Q: The target is ferrous iron transport protein A from unclassified Gammaproteobacteria: MDQALNLNHPETGFHGLISHIGGGKALQKKLMSLGLRKGQEILVLHQRHGGVVVSSNGSRVALGSSIAANVFLRPTPAQDTDTLT

The starting binder is a nanobody, numbered sequentially: QVQLVESGGGLVQAGGSLRLSCAASGITSSILFVGWYRQAPGKERELVAGIVIEDGGTYYADSVKGRFTISRDNAKNTVYLQMNSLKPEDTAVYYCAAVVYRGSFRTYWGQGTQVTVSS

Predicted structure:
Amino acid sequence: MDQALNLNHPETGFHGLISHIGGGKALQKKLMSLGLRKGQEILVLHQRHGGVVVSSNGSRVALGSSIAANVFLRPTPAQDTDTLT
Amino acid sequence: QVQLVESGGGLVQAGGSLRLSCAASGITSSILFVGWYRQAPGKERELVAGIVIEDGGTYYADSVKGRFTISRDNAKNTVYLQMNSLKPEDTAVYYCAAVVYRGSFRTYWGQGTQVTVSS
């Protein structure tokens, strides 16, 4: 489904859920050890040359762009309505 | 819990300037990101400018680069949006939003302030 975006694309301030992780099992295990797995919520803090900085569970994780290209996201639609009033 | 209060909106002629303020209160140490968003009637809300609290890094949408400046008061808890060279296309309700982490990510929104740019 083309709606899934990888971590290299969302703008600063975006938060959403990891929909899946591409690549092989070794990469998936490495990302899990950093707190990044399917269903985990993350916030994009910076898009930098060669990588992205995210917040996962409130802790910062920096990923190189080749690794970030394997981390796919979708927005969390239910969170758009919280405290507007 | 975080509360946000916007101010500074209003009616201004094209080419004019406005400065929006976003005052934060409550548990402000958990704020990771503050953004100014805008929404015109019938349009999707869009991020206009943002600031990452820990390191001060900023973001601007292409449509406002060079005209808008986001900044943070060093006395803290207030984020500003200086809007220069305003165009009718900038007309929208402007919202301040703070993204916090306390067990999960949550966005707190202000009530919004109307900016109207007449030609």

A: All structures and binding effects here are computed rather than measured.

Q: The first round is V52T/D55L. In the binder's CDR2, Val52 rests against target Leu45 and His46, while Asp55 hydrogen-bonds to His46 and pairs with Arg60. Is the variant predicted to hold on as well as before?

A: No, far less well, with no reliable pose. Leucine cannot form a salt bridge and threonine makes a hydrophobic contact more polar, so either mutation could be responsible.

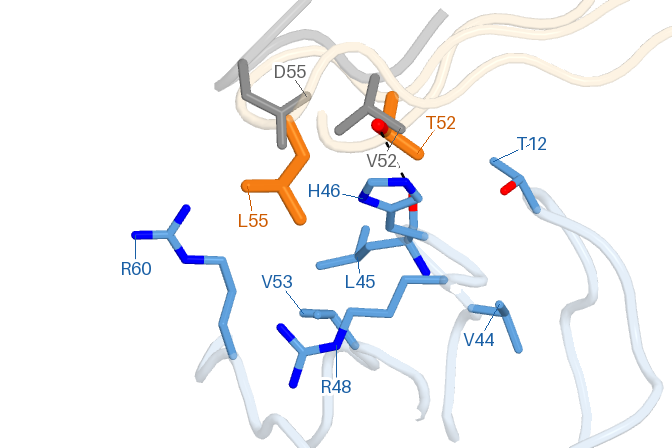
V52T/D55L near target Leu45, His46 and Arg60, with old side chains gray, new ones orange and target residues blue. The close-ups each come from a single predicted structure, whose polar contacts are dashed; only those that persist from model to model count as bonds in the text.

Q: Binder Tyr108, in CDR3, has no lasting target contact. Does Y108K weaken or strengthen the predicted grip?

A: It strengthens it, and this variant becomes the baseline. Lys108 forms a salt bridge with target Asp82, so charge pairing may explain the gain.

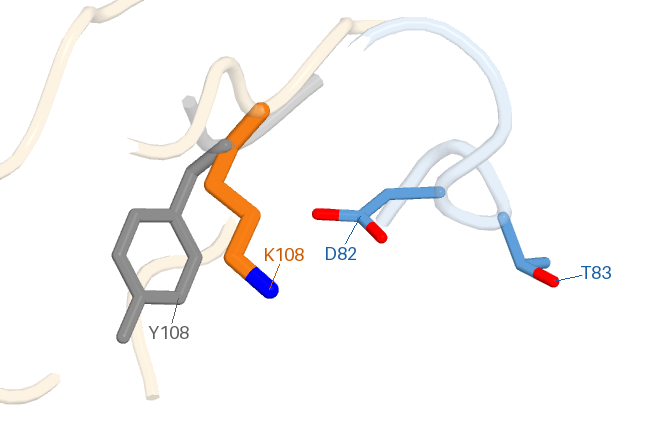
Y108K beside target Asp82 and Thr83.

Q: Binder Gly57, in CDR2, only grazes target His46. Is G57W expected to bind more poorly than the baseline?

A: No, comparably, so it is not kept. Trp57 lies against target Thr12 and His46, but binder Val52 loses His46, perhaps offsetting the gain.

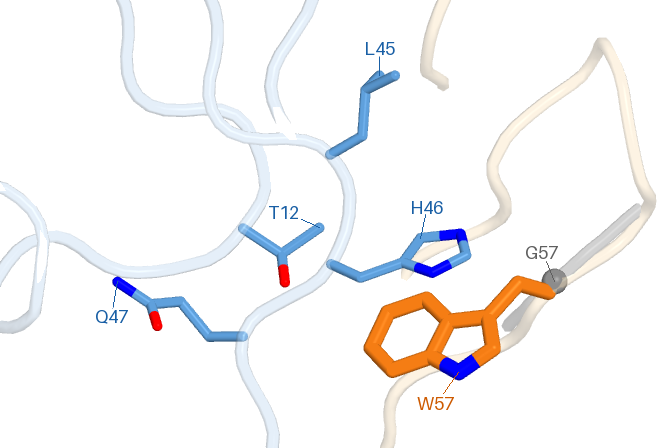
G57W with target Thr12, His46 and Gln47.

Q: Binder Phe105, in CDR3, nestles among target His15, Glu41, Ile42, Leu43 and Ser55, its backbone hydrogen-bonded to Glu41. Does F105W make the modelled binder stickier?

A: No, far less sticky, and no dependable pose emerges. The larger ring may not fit a site suited to phenylalanine.

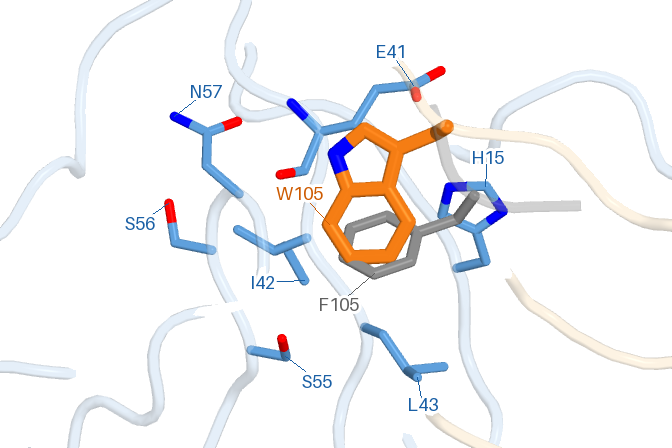
F105W among target His15, Glu41, Leu43 and Ser55.

Q: F33W/F105G removes that same phenyl ring and enlarges binder Phe33, which sits in CDR1 against target Thr12 and Gly13. Is that favourable or unfavourable for predicted binding?

A: Strongly unfavourable, with no convincing pose. Glycine would leave the Phe105 site empty, a plausible cause, though this round cannot separate the mutations.

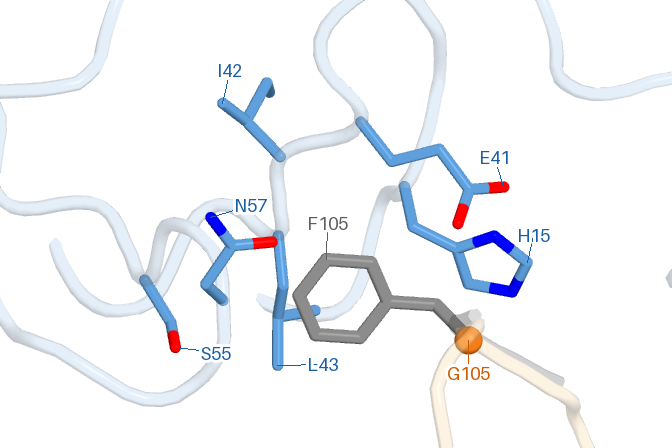
F105G, overlaid on the earlier pose, near target His15, Glu41 and Leu43.

Q: F105H keeps an aromatic ring in the site by target His15 and Leu43. Does the modelled binder still hold on as well?

A: No, much less well, and its placement is uncertain. Histidine is smaller and more polar, so aromaticity alone seems insufficient.

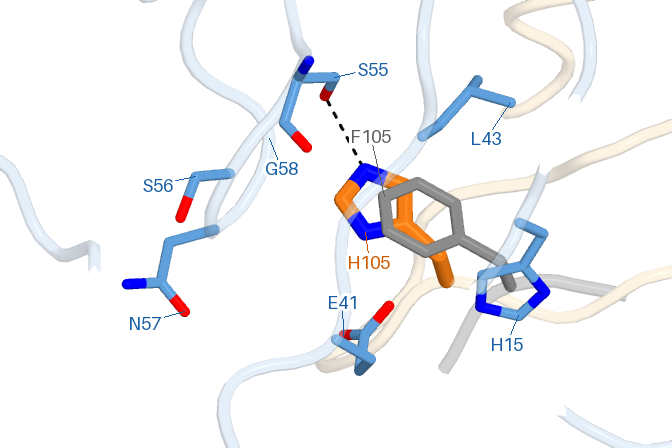
F105H near target His15, Leu43 and Ser55.

Q: Binder Gly57 brushes target His46, and Ser104 in CDR3 brushes Glu41. Does G57T/S104F weaken or strengthen the predicted grip?

A: It weakens it greatly, leaving no reliable pose. Threonine may constrain the loop, or phenylalanine may sit poorly beside an acid, but neither is tested alone.

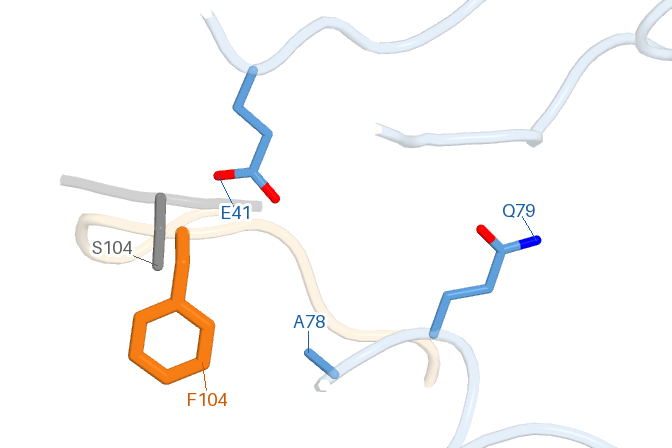
S104F near target Glu41, Ala78 and Gln79.

Q: Binder Tyr101, in CDR3, leans on target Asn57 and hydrogen-bonds to it. Is Y101R predicted to bind more poorly?

A: No, about as well, and the baseline stays. Arg101 touches Asn57 without the hydrogen bond, while binder Val99 picks up target Gly13. That bond appears dispensable.

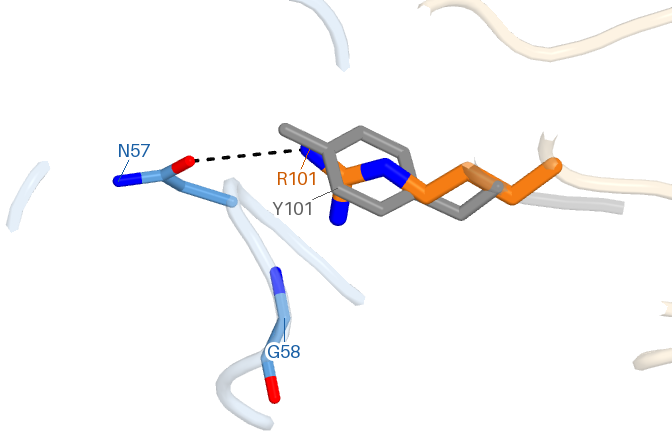
Y101R beside target Asn57 and Gly58.

Q: D55E lengthens the binder acid that engages target His46 and Arg60. Is the variant expected to be stickier?

A: No, far less sticky, without a trustworthy pose. The charge is unchanged, so those interactions probably depend on aspartate's shorter reach.

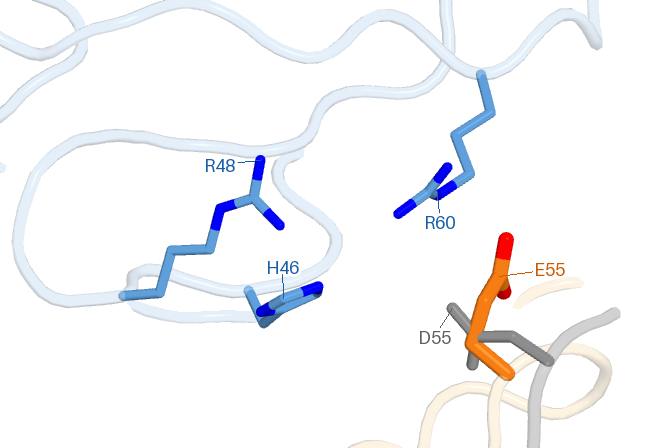
D55E with target His46, Arg48 and Arg60.

Q: Y101S/K108Y replaces the binder residues that meet target Asn57 and Asp82, respectively. Is it favourable or unfavourable in the predictions?

A: Neither; it looks neutral and is not kept. Neither new residue holds a steady target contact. The contacts don't explain why losing both costs so little, and the result casts doubt on the Lys108 salt bridge's importance.

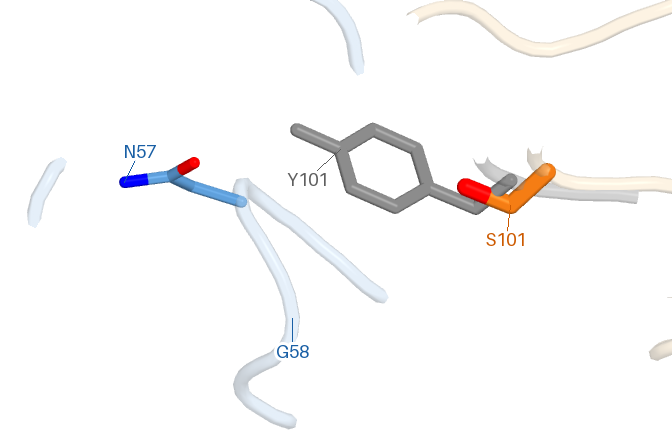
Y101S near target Asn57 and Gly58.

Q: Binder Leu32, in CDR1, shares target Leu43 with Phe105. Is L32M/F105H predicted to hold on as well as the baseline?

A: No, far less well, with no credible pose. F105H alone does the same, so methionine offers no rescue and its own effect is unknown.

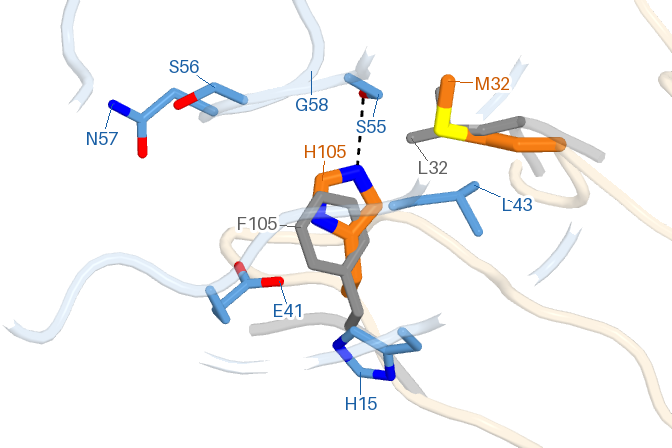
L32M/F105H around target His15, Glu41 and Leu43.

Q: F105N puts an amide where the binder's ring meets target Ile42 and Leu43. Does it weaken or strengthen the modelled grip?

A: It weakens it sharply, and no reliable pose is found. A small polar side chain probably cannot replace the ring's broad hydrophobic contact.

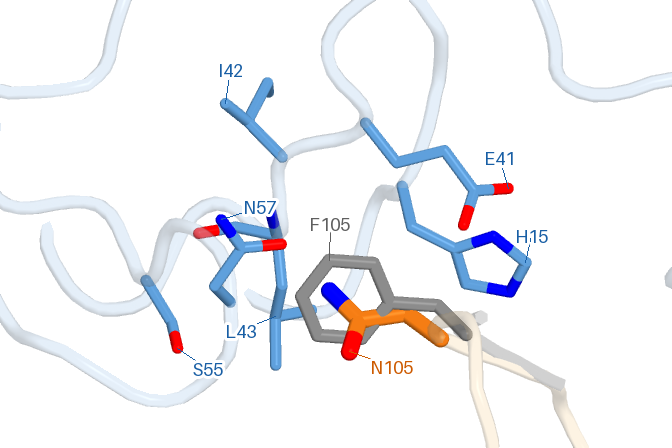
F105N, overlaid on the earlier pose, near target His15, Ile42 and Leu43.

Q: G57L enlarges the binder glycine that skims target His46. Is predicted binding poorer?

A: Yes, much poorer, although Leu57 does rest against His46. The contacts don't explain this. Since tryptophan is tolerated, shape may matter more than bulk.

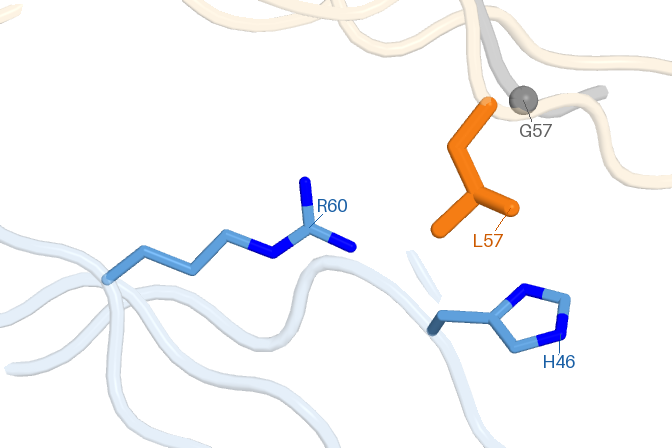
G57L near target His46 and Arg60.

Q: Binder Phe33 covers target Thr12 and Gly13, and Thr107 in CDR3 hydrogen-bonds to His15. Does F33Q/T107L make the modelled binder stickier?

A: No, far less sticky, with no dependable pose. Glutamine gives up a flat aromatic face and leucine a hydroxyl; either loss could matter.

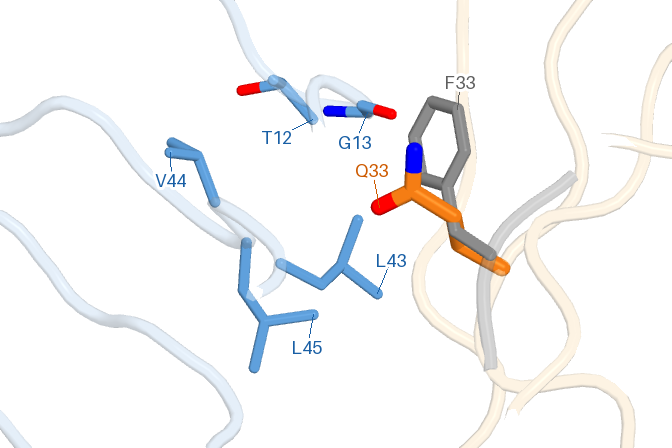
F33Q, overlaid on the earlier pose, near target Thr12 and Gly13.

Q: Binder Ser104 makes only glancing contact with target Glu41. Is S104R favourable or unfavourable for predicted binding?

A: Favourable, and it joins Y108K in the baseline. Arg104 only lightly touches target Glu41 and Asp80, so the gain may come from general attraction to these acids.

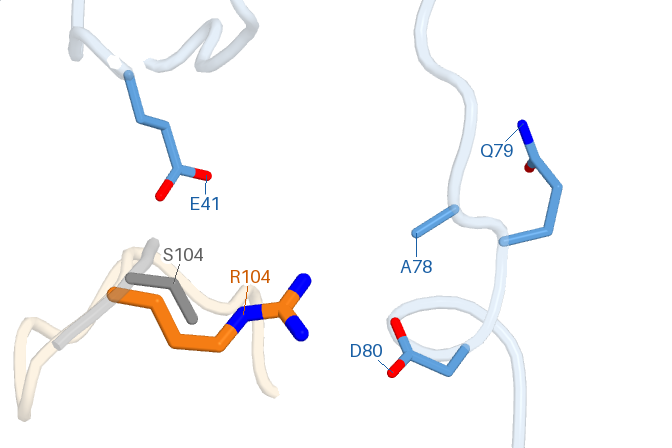
S104R near target Glu41 and Asp80.

Q: F33W/G57W replaces binder Phe33, on target Thr12 and Gly13, and Gly57, at the edge of His46. Is the variant predicted to hold on as well as before?

A: Yes, and even better, so both mutations enter the baseline. The pose shifts. Trp33 keeps both contacts and adds a hydrogen bond to Thr12, while Trp57 lies against Thr12, His46 and Gln47. Binder Tyr59 gains Thr12, and Val52 loses His46. Fuller packing around Thr12 may explain the gain. G57W alone was neutral on an earlier baseline and F33W is never tested alone, so the credit stays with the pair.

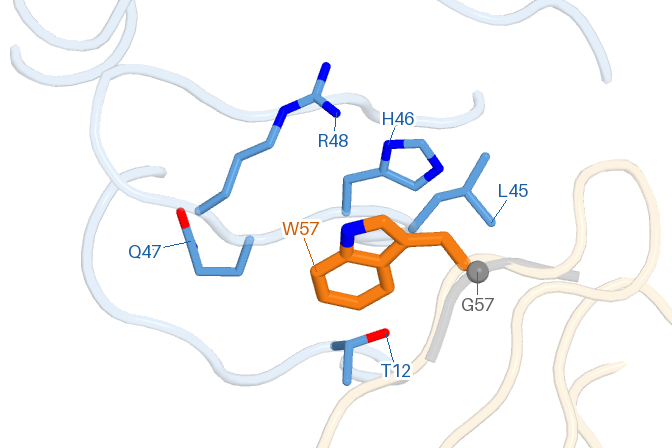
G57W against target Thr12, His46 and Gln47.

Q: F105R swaps the binder ring beside target His15, Glu41 and Leu43 for a positive side chain. Does it weaken or strengthen the predicted grip?

A: It weakens it greatly, with no convincing pose. Even with Glu41 nearby, a flexible, charged side chain seems a poor substitute for phenylalanine's snug packing.

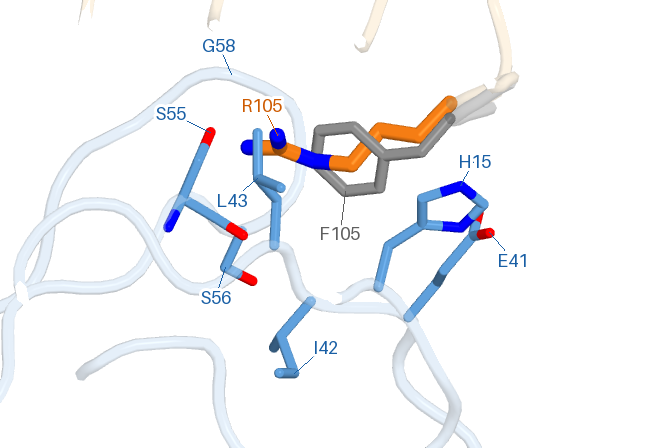
F105R, overlaid on the earlier pose, near target His15, Glu41 and Leu43.

Q: Which design is best overall?

A: The one carrying F33W/G57W/S104R/Y108K, predicted to bind far better than the start: QVQLVESGGGLVQAGGSLRLSCAASGITSSILWVGWYRQAPGKERELVAGIVIEDGWTYYADSVKGRFTISRDNAKNTVYLQMNSLKPEDTAVYYCAAVVYRGRFRTKWGQGTQVTVSS

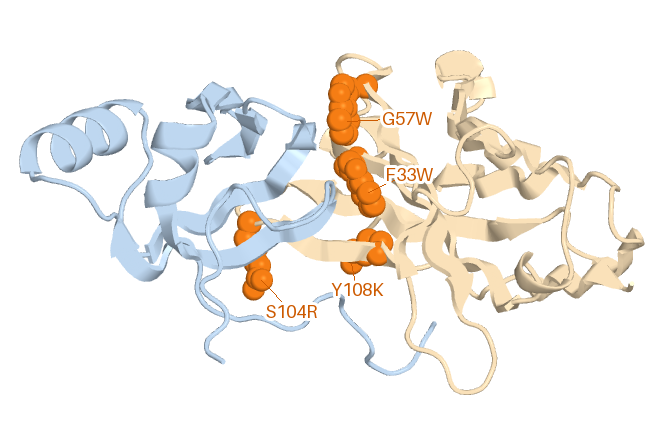
The final complex, with the target pale blue, the binder pale orange and the mutated side chains as orange spheres.

Q: What does this target want from a binder?

A: The predictions favour phenylalanine at binder position 105, against the target strands bearing His15, Glu41, Ile42, Leu43 and Ser55, with Leu32 and Val99 also covering Leu43. They favour Asp55 at target His46 and Arg60, with binder Glu54 also pairing with Arg60, and tryptophans together at 33 and 57 around target Thr12.

Positive side chains at binder 104 and 108 are favoured too. In the final model Arg104 forms a salt bridge with target Glu41, whereas Lys108 shows no steady contact and its role is less certain. Binder position 101 looks tolerant.

The predictions argue against larger, smaller or more polar replacements for Phe105, against lengthening Asp55, and against leucine at 57.